Interviewer: The target is a type III secretion system chaperone from Sulfidibacter corallicola: MKATEKLNSWLISIGTDVGLALALNQNGICAVKREEGPPLILEADDDDPNLSMISPLVDLSRYSRTERRRLLETSLQMNHVGGLAEIGMLALDEAEDRLLLTWSMPLALLDEPKLAETMDALLRLAQTLKAGYESDFTAEREASAQHPPPEFPPLPGMFA

The starting minibinder is: MSNLEFLGVLFRRRIEVDGKEYSRYKFFFYDPDNNSYLIVEYISEEPDPEKIDPDEVLGSGDVIEVAVIRR

Folding the sequences together gives this model.
């Protein structure tokens, strides 16, 4: 059995369990999303027997240079051991200037339970990350608009 | 078809076929009539996705229906 045929049988089984029609198309691609989250795109190819999952999170071109730099720095910090690196990595798609959540594993190391668990974890993580990035910018922009000049501290001896 | 909402380009990868460069795009659409989502793969020589006609993408691209978890 081809590796993508086995993967497809697992996706169909997972979909049946949760009431979804999950399957690879003729190009080895399947897409799924939570209602309020970004899509998770699965791709597999018999010529390179790895499964890749990618979720596009944030369009960095919408942000100022300073905001973009902070987003990228935060993403690098989240890739640190003990952060998000346990189930995926944050990456930059330079061509589209977009932050991605990525994951990859050889198909030989997968089974149906691990696939289902990984898909669920990535879907939840992608939703949380996207919401967090968007919330951080909203709060920062509101704080900047409402940030008064620092009050001058009282001179020494004024309270004596 | 023309009532689909274009949500953006999710992915572009440059590819080479027989020494000629193309871009493989993933365009993301929302269908308000069915409350559903599509991803359309489209291959083009055009490097600027803003110059690509969305109706051509929908007419000739490879459509991937996005399964939506609503629970």
């Amino acid at each position: 059995m081809k590796a993508t045929e086995k993967l497809n049988s697992w996706l169909i089984s997972i979909g049946t369990d949760v009431g979804l029609a999950l399957a690879l198309n003729q190009n080895g691609i399947c897409a799924v999303k939570r209602e309020e989250g970004p899509p998770l795109i699965l791709e597999a190819d018999d010529d390179d027997p790895n499964l890749s999952m990618i979720s596009p999170l944030v369009d960095l071109s919408r942000y100022s240079r300073t905001e973009r730099r902070r987003l990228l720095e935060t993403s690098l910090q989240m890739n640190h051991v003990g952060g998000l690196a346990e189930i995926g990595m944050l990456a930059l798609d330079e061509a589209e200037d977009r932050l991605l959540l990525t994951w990859s594993m050889p198909l030989a190391l997968l089974d149906e339970p691990k696939l289902a668990e990984t898909m669920d974890a990535l879907l939840r993580l992608a939703q949380t990350l996207k919401a967090g990035y968007e919330s951080d910018f909203t709060a920062e922009r509101e704080a900047s608009a409402q940030h008064p000049p620092p009050e001058f501290p009282p001179l020494p001896g004024m309270f004596a | 078809m023309s009532n689909l909402e274009f949500l953006g380009v999710l992915f572009r990868r440059r590819i080479e076929v027989d020494g000629k460069e193309y871009s493989r795009y993933k365009f993301f659409f929302y269908d308000p009539d069915n409350n559903s989502y599509l991803i359309v793969e489209y291959i083009s020589e055009e490097p600027d996705p803003e110059k690509i006609d969305p109706d051509e993408v929908l007419g000739s691209g490879d459509v991937i229906e996005v399964a939506v978890i609503r629970r």

Designer: Every structure and binding outcome here is predicted, with no measurements behind it.

Interviewer: The first trial makes A67Q, I69V and R70I in the binder's tail. Ala67 and Ile69 touch target Leu20 and Val32 and form backbone hydrogen bonds along Ala31 to Glu35, while Arg70 salt-bridges target Glu35. How does it compare with the start?

Designer: It probably underperforms by far, and no reliable pose emerges. Polar glutamine may suit that hydrophobic patch poorly, though any of the mutations could be responsible. The start remains the running best.

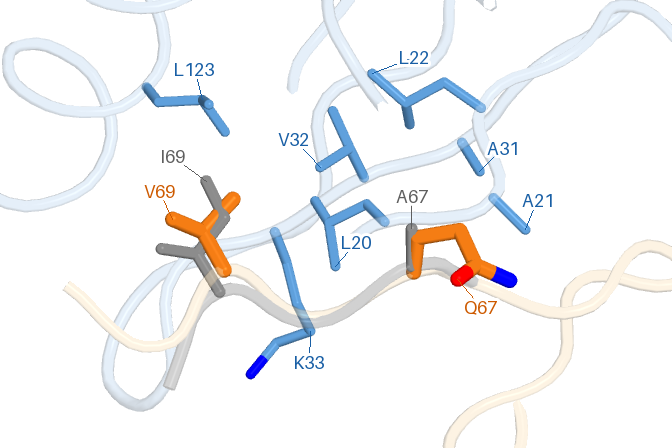
A67Q and I69V near target Leu20, Val32 and Lys33, with old side chains gray, new ones orange and target residues blue. Each close-up shows one of several predicted models, with close polar atoms joined by dashes; only those that persist from model to model count as bonds in the text.

Interviewer: Binder Arg24, on the second strand, salt-bridges target Glu43, and terminal Arg71 has no stable contact. Do R24K and R71N make a weaker binder?

Designer: Stronger, in fact, by prediction, so this becomes the running best. Lys24 holds no lasting contact here and Asn71 only grazes target Glu35, which leaves the gain unexplained.

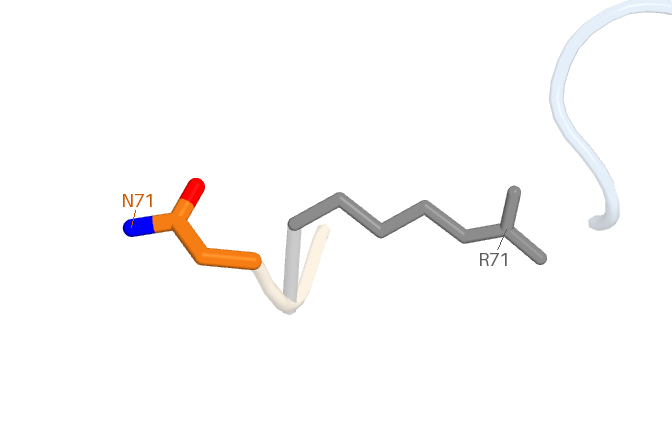
R71N, with no target residue close enough to draw.

Interviewer: Glu5 and Phe6, on the binder's first strand, don't engage the target. What happens with E5Y and F6Y?

Designer: Predicted binding stays put. Binder Leu10 picks up target Pro39, but neither tyrosine finds a stable partner, which probably explains the indifference. Neither is kept.

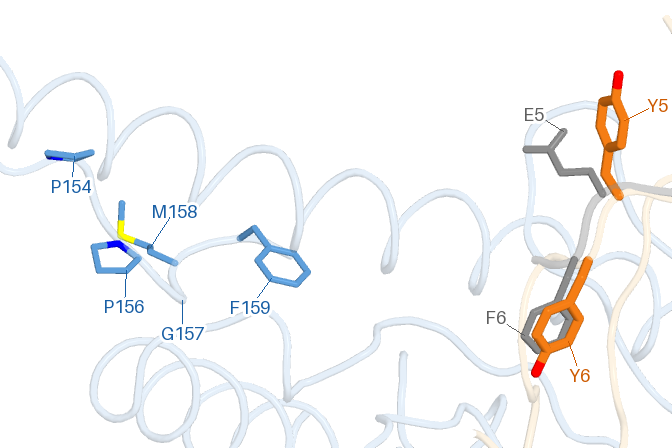
E5Y and F6Y near target Pro154, Pro156, Met158 and Phe159.

Interviewer: In the tail, Val66 rests on target Ala31, Val32 and Lys33, and Val68 on Lys33 and Glu35. Do V66Y and V68E strengthen binding?

Designer: No, it's predicted to get much weaker, with no dependable pose, so both are dropped. Tyrosine may crowd the target strand, and glutamate could repel target Glu35.

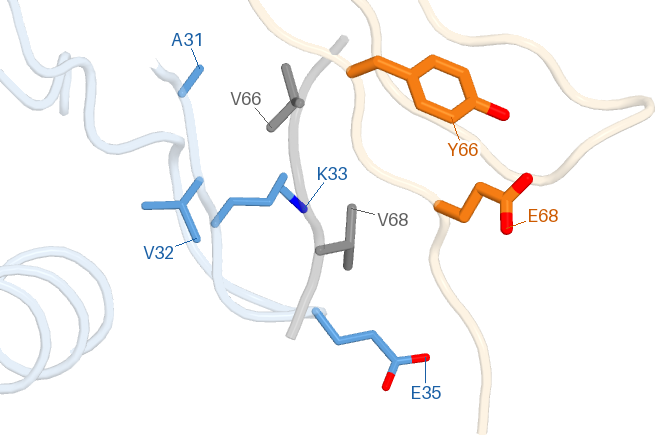
V66Y and V68E laid onto the earlier pose, beside target Ala31, Val32, Lys33 and Glu35.

Interviewer: Binder Leu58 sits in the helix without a regular target contact, and Val66 lies along that same target strand. With L58V and V66L, would binding suffer?

Designer: Yes, severely, in the prediction. The pose is uncertain and the pair is discarded. Leucine is hydrophobic too, so valine's compact shape may matter, although L58V could disturb the binder's fold.

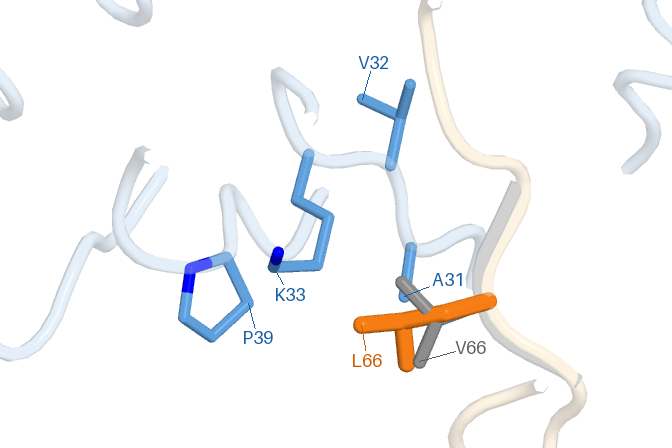
V66L beside target Ala31, Val32, Lys33 and Pro39.

Interviewer: Evaluate K26R with V66Q. Lys26, on the second strand, leans on target Ile41, and Val66 still covers target Ala31 to Lys33.

Designer: It probably falls far below the running best, which stands. The binder docks differently, with Arg26 hydrogen-bonding to the backbone of target Ala131 and Gln66 left without a stable contact. Losing valine's fit may unseat the tail.

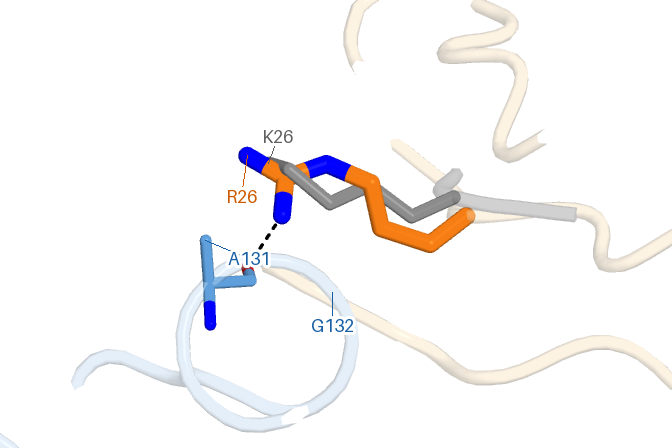
K26R near target Ala131 and Gly132, with the old binder laid onto the new pose.

Interviewer: Val9, on the first strand, touches target Glu96 and makes a backbone hydrogen bond to Arg98. Val66 and Ala67 lie against the target strand around Val32. Do V9L, V66P and A67I weaken the binder?

Designer: Yes, it's predicted to be far weaker, with no trustworthy pose, and none is kept. Proline or the bulkier isoleucine may spoil the backbone pairing. Every Val66 replacement so far fares badly, though always alongside other mutations.

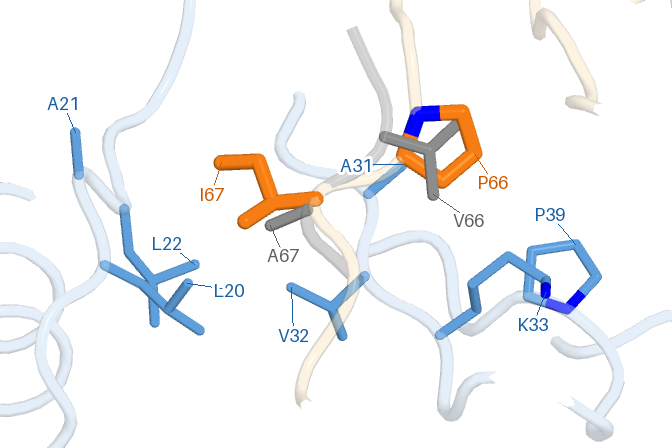
V66P and A67I near target Leu20, Ala31, Val32 and Lys33.

Interviewer: Binder Val9 keeps those contacts, and Arg70 now just brushes target Glu35. What happens with V9S and R70I?

Designer: Predicted binding drops sharply, so both go. Ser9 retains the backbone bond and hydrogen-bonds to target Glu96, while Ile70 skims Glu35. The new bond may not repay the lost hydrophobic bulk, or the missing positive charge may matter.

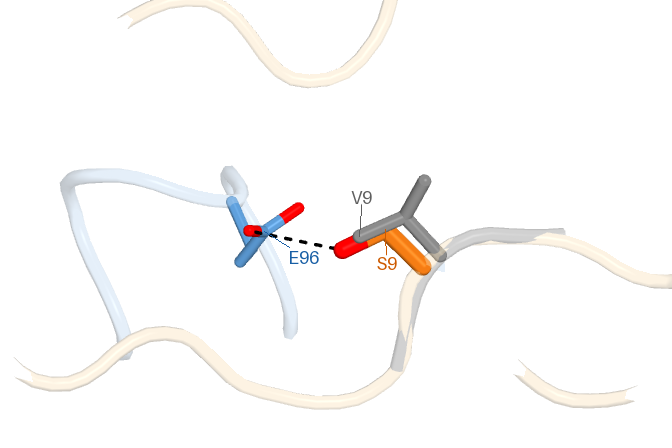
V9S beside target Glu96.

Interviewer: Ile39, on the third strand, meets target Ile41. Asp62, on the fourth, grazes target Asn27, as Arg70 does Glu35. Do I39L, D62E and R70K strengthen binding?

Designer: No, it's expected to weaken, and the running best stays. Leu39 still meets target Ile41, Glu62 touches Gln26 and hydrogen-bonds to Asn25 and Asn27, and Lys70 rests on Glu35. These contacts don't explain the loss, though exposed hydrogen bonds often add little because water competes for them.

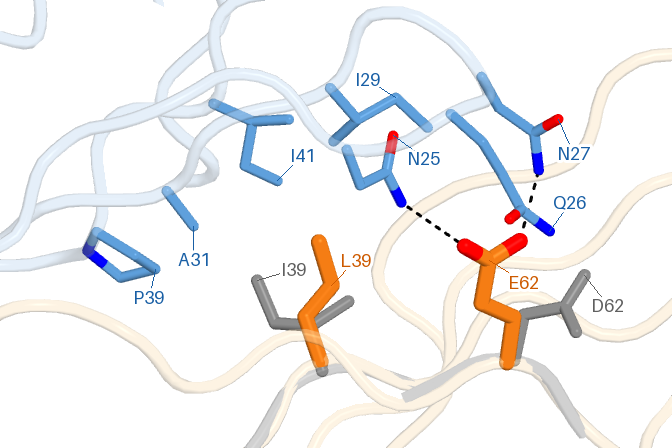
I39L and D62E near target Asn25, Gln26, Asn27 and Ile41.

Interviewer: With binder Val9 against target Glu96 and Arg98, and Ile39 against target Ile41, would binding suffer from V9L and I39V?

Designer: No, predicted binding actually improves, making this the running best. Leu9 keeps the backbone bond and now lies against target Arg98, while Val39 still reaches Ile41. Binder Arg12 trades packing on target Glu96 for salt bridges to Asp93 and Asp97. Binder Leu10 gains target Pro39, though Lys26 loses Ile41 and Val68 loses Glu35. Leucine's longer reach may help, but the credit can't be divided.

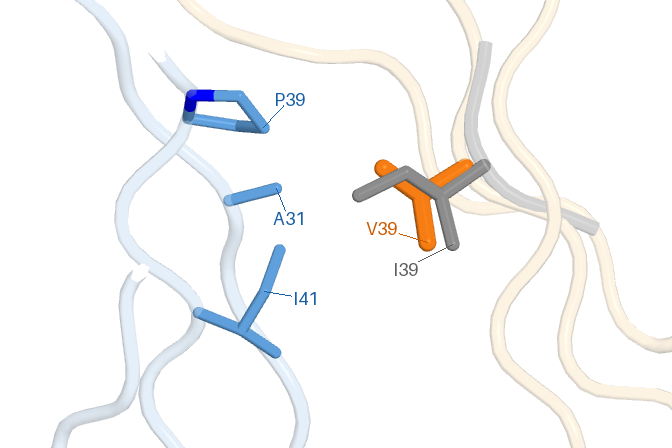
I39V beside target Ala31, Pro39 and Ile41.

Interviewer: Arg13, on the first strand, lightly touches target Glu43 and Glu94. Ile64, on the fourth, covers target Ile29 and Cys30. How do R13G and I64V compare?

Designer: They probably underperform badly, giving no convincing pose, and are dropped. Glycine can loosen a strand and removes a charge near acidic residues, while valine may cover target Ile29 less well.

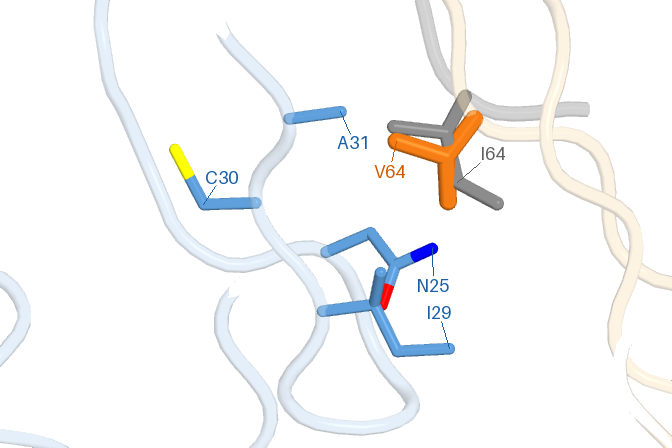
I64V near target Asn25, Ile29, Cys30 and Ala31.

Interviewer: Binder Leu9 lies on target Arg98, and Phe28, on the second strand, on target Lys33 and Pro39. Do L9F and F28W make it weaker?

Designer: Not weaker, just about equivalent in the prediction, so neither is kept. Both rings keep the same partners, while binder Val39 adds target Ala31 and binder Glu41 adds target Ile29. These sites seem to tolerate extra bulk without rewarding it.

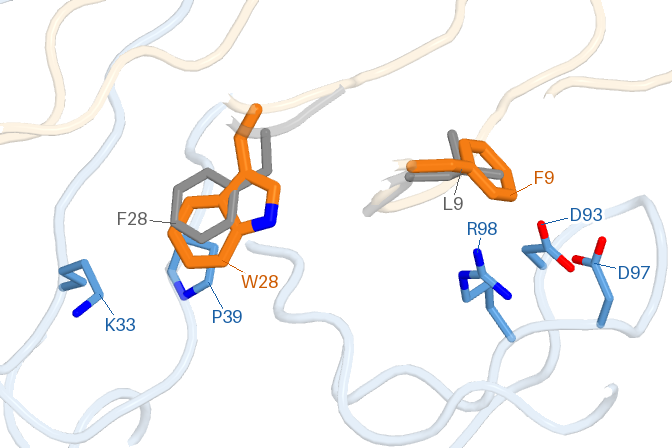
L9F and F28W near target Lys33, Pro39, Asp93, Asp97 and Arg98.

Interviewer: Binder Lys26 now salt-bridges target Glu43, and Tyr37, on the third strand, rests on target Lys33. What happens with K26S and Y37M?

Designer: Predicted binding falls steeply, no pose is reliable, and both are discarded. Serine is probably too short to reach target Glu43, and methionine lacks a flat ring for the lysine to lie against.

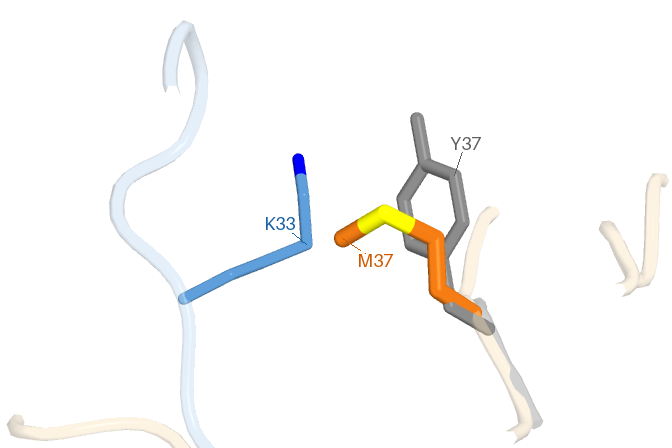
Y37M laid onto the earlier pose, beside target Lys33.

Interviewer: Lys26 has that salt bridge. Ala67 touches target Val32 and pairs with the Ala31 and Lys33 backbone, and Ile69 contacts target Leu20, Val32 and Arg34. Do K26Y, A67P and I69L strengthen binding?

Designer: Yes, they're predicted to, and all three enter the running best. Tyr26 spreads over target Ile29, Ile41 and Glu43 and hydrogen-bonds to Glu43, suiting a surface both greasy and acidic. Pro67, lacking an amide hydrogen, loses the bond to target Ala31 but keeps the one to Lys33 and touches Leu20. Leu69 reaches target Val18 and Leu20 with its backbone bonds intact.

Among other shifts, binder Glu41 hydrogen-bonds to target Asn27 and no longer sits close to the like-charged Glu43, while binder Arg12 loses target Asp93. Better hydrophobic coverage is a plausible cause, but no mutation is tested alone.

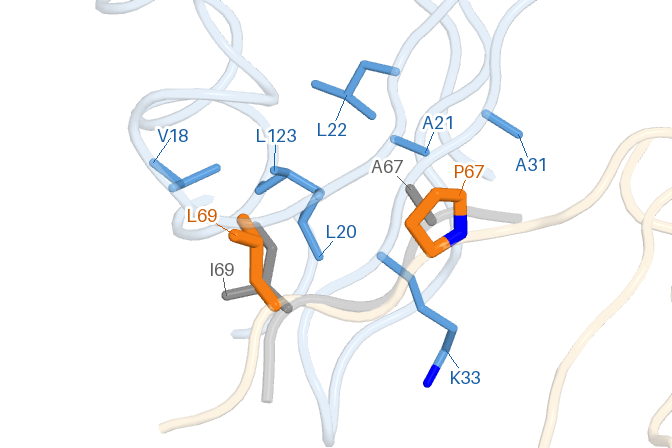
A67P and I69L near target Val18, Leu20, Ala31 and Lys33.

Interviewer: Binder Leu9 sits on target Arg98, and Val68 on target Lys33 and Glu35. Would binding suffer with L9A and V68I?

Designer: Yes, it's expected to, so they aren't kept. Ile68 has the same partners. Ala9 retains the backbone bond but leans on target Glu96 instead, and binder Leu10 and Phe11 shift, giving up target Pro39, Pro56 and Ile41 for other contacts. Together with the serine result, this suggests position 9 prefers a sizable hydrophobic side chain.

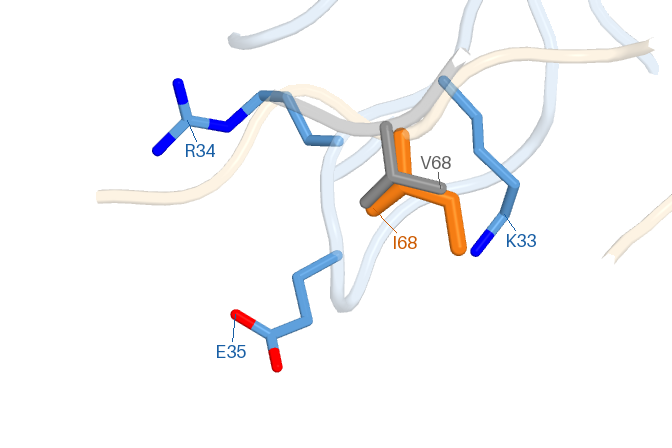
V68I beside target Lys33, Arg34 and Glu35.

Interviewer: On the first strand, Arg12 touches target Ala95 and Ile15 has no regular partner. Evaluate R12S with I15V.

Designer: It probably matches the running best, which stays. Ser12 makes a backbone hydrogen bond to target Asp93 and both touches and hydrogen-bonds to Glu96, perhaps offsetting the lost arginine. Val15 remains unengaged.

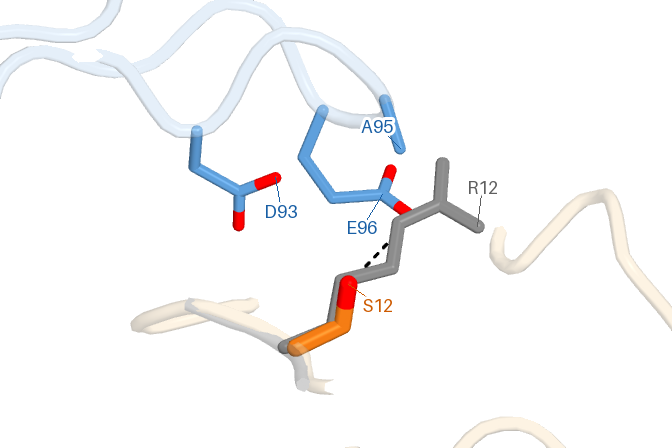
R12S near target Asp93, Ala95 and Glu96.

Interviewer: Neither Phe6, on the first strand, nor Pro54, in the helix, holds on to the target. Do F6Y and P54L weaken the binder?

Designer: No, it's predicted to be about equivalent, and they are left out. Neither replacement engages the target, so both positions probably matter little to the interface.

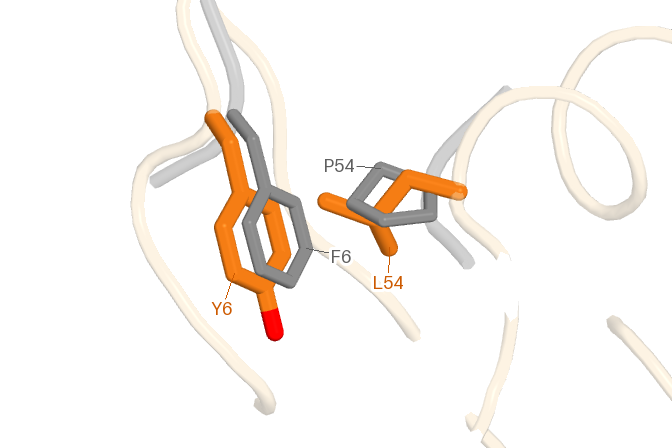
F6Y and P54L, with no target residue close enough to draw.

Interviewer: Arg12 touches target Ala95. On the fourth strand, Val63 has no stable contact and Glu65 brushes target Ala31. What happens with R12S, V63I and E65P?

Designer: Predicted binding stays level, so nothing carries forward. Ser12 again bonds to target Asp93 and Glu96, Ile63 finds no partner, and Pro65 only skims Ala31. The fourth-strand mutations seem too peripheral to count.

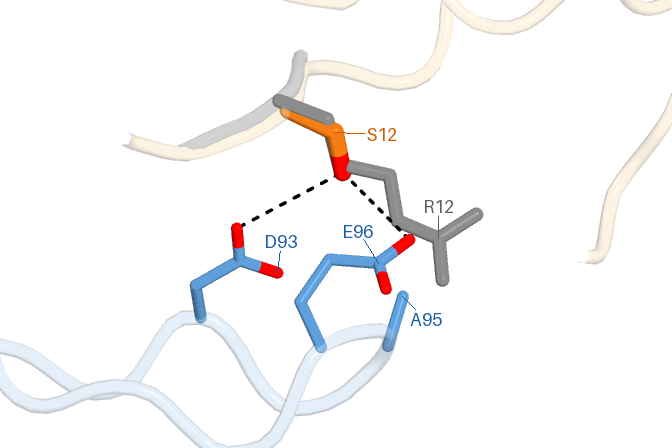
R12S beside target Asp93, Ala95 and Glu96.

Interviewer: With Arg12 still on target Ala95, and its strand neighbor Glu16 making no lasting contact, do R12S and E16K strengthen binding?

Designer: No, it's predicted to stay about the same, and neither is kept. Ser12 repeats its bonds and Lys16 stays unpaired. Similar outcomes with different companions suggest that serine serves about as well as arginine here.

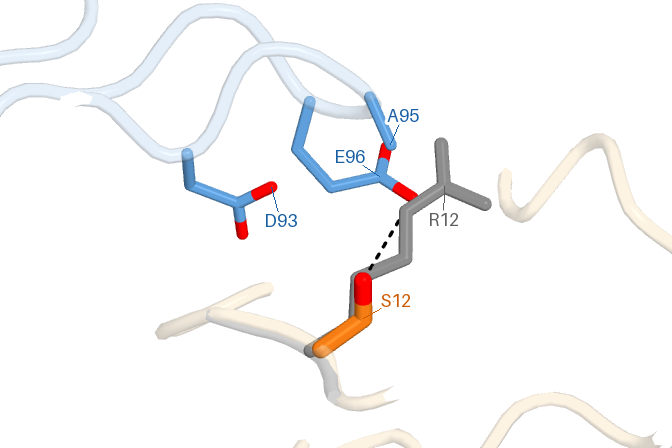
R12S with target Asp93, Ala95 and Glu96.

Interviewer: Which design is best overall?

Designer: The one carrying V9L, R24K, K26Y, I39V, A67P, I69L and R71N. It's predicted to bind far better than the start, with a confidently modelled interface: MSNLEFLGLLFRRRIEVDGKEYSKYYFFFYDPDNNSYLVVEYISEEPDPEKIDPDEVLGSGDVIEVPVLRN

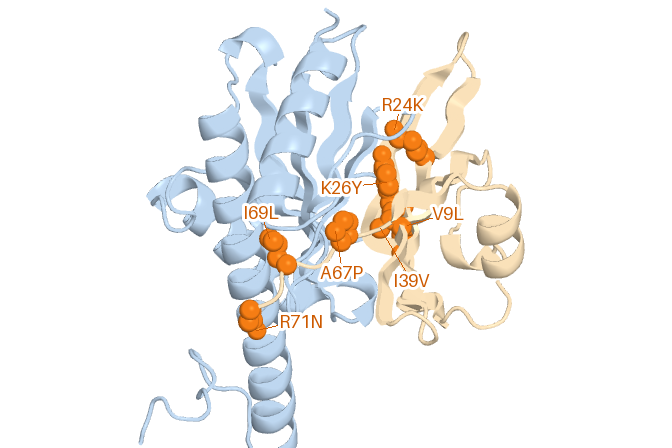
The final complex, with the target pale blue, the binder pale orange and side chains that differ from the start as orange spheres.

Interviewer: What does this target want from a binder?

Designer: The predictions favor a tail that pairs backbone to backbone with target Lys33 and Glu35. Binder Val66 supplies a compact hydrophobic fit, Pro67 and Leu69 cover the patch around target Leu20, and Val68 and Arg70 meet Glu35.

They also favor a hydrophobic sheet face, with binder Leu10 on target Pro39 and Pro56, Phe11, Tyr26 and Val39 around target Ile41, and Ile64 on target Ile29. Binder Phe28 and Tyr37 offer rings to target Lys33, and leucine or phenylalanine at position 9 suits target Arg98. Target Glu43 takes a hydrogen bond from binder Tyr26 and, in the final model, salt bridges from Arg13 and Lys24.

They discourage replacing Val66, putting glutamine or isoleucine at 67, placing an acid at 68, shrinking positions 9, 13, 26 or 64, and losing the ring at 37 or the charge at 70. Those warnings all come from combined mutations, so individual blame remains uncertain.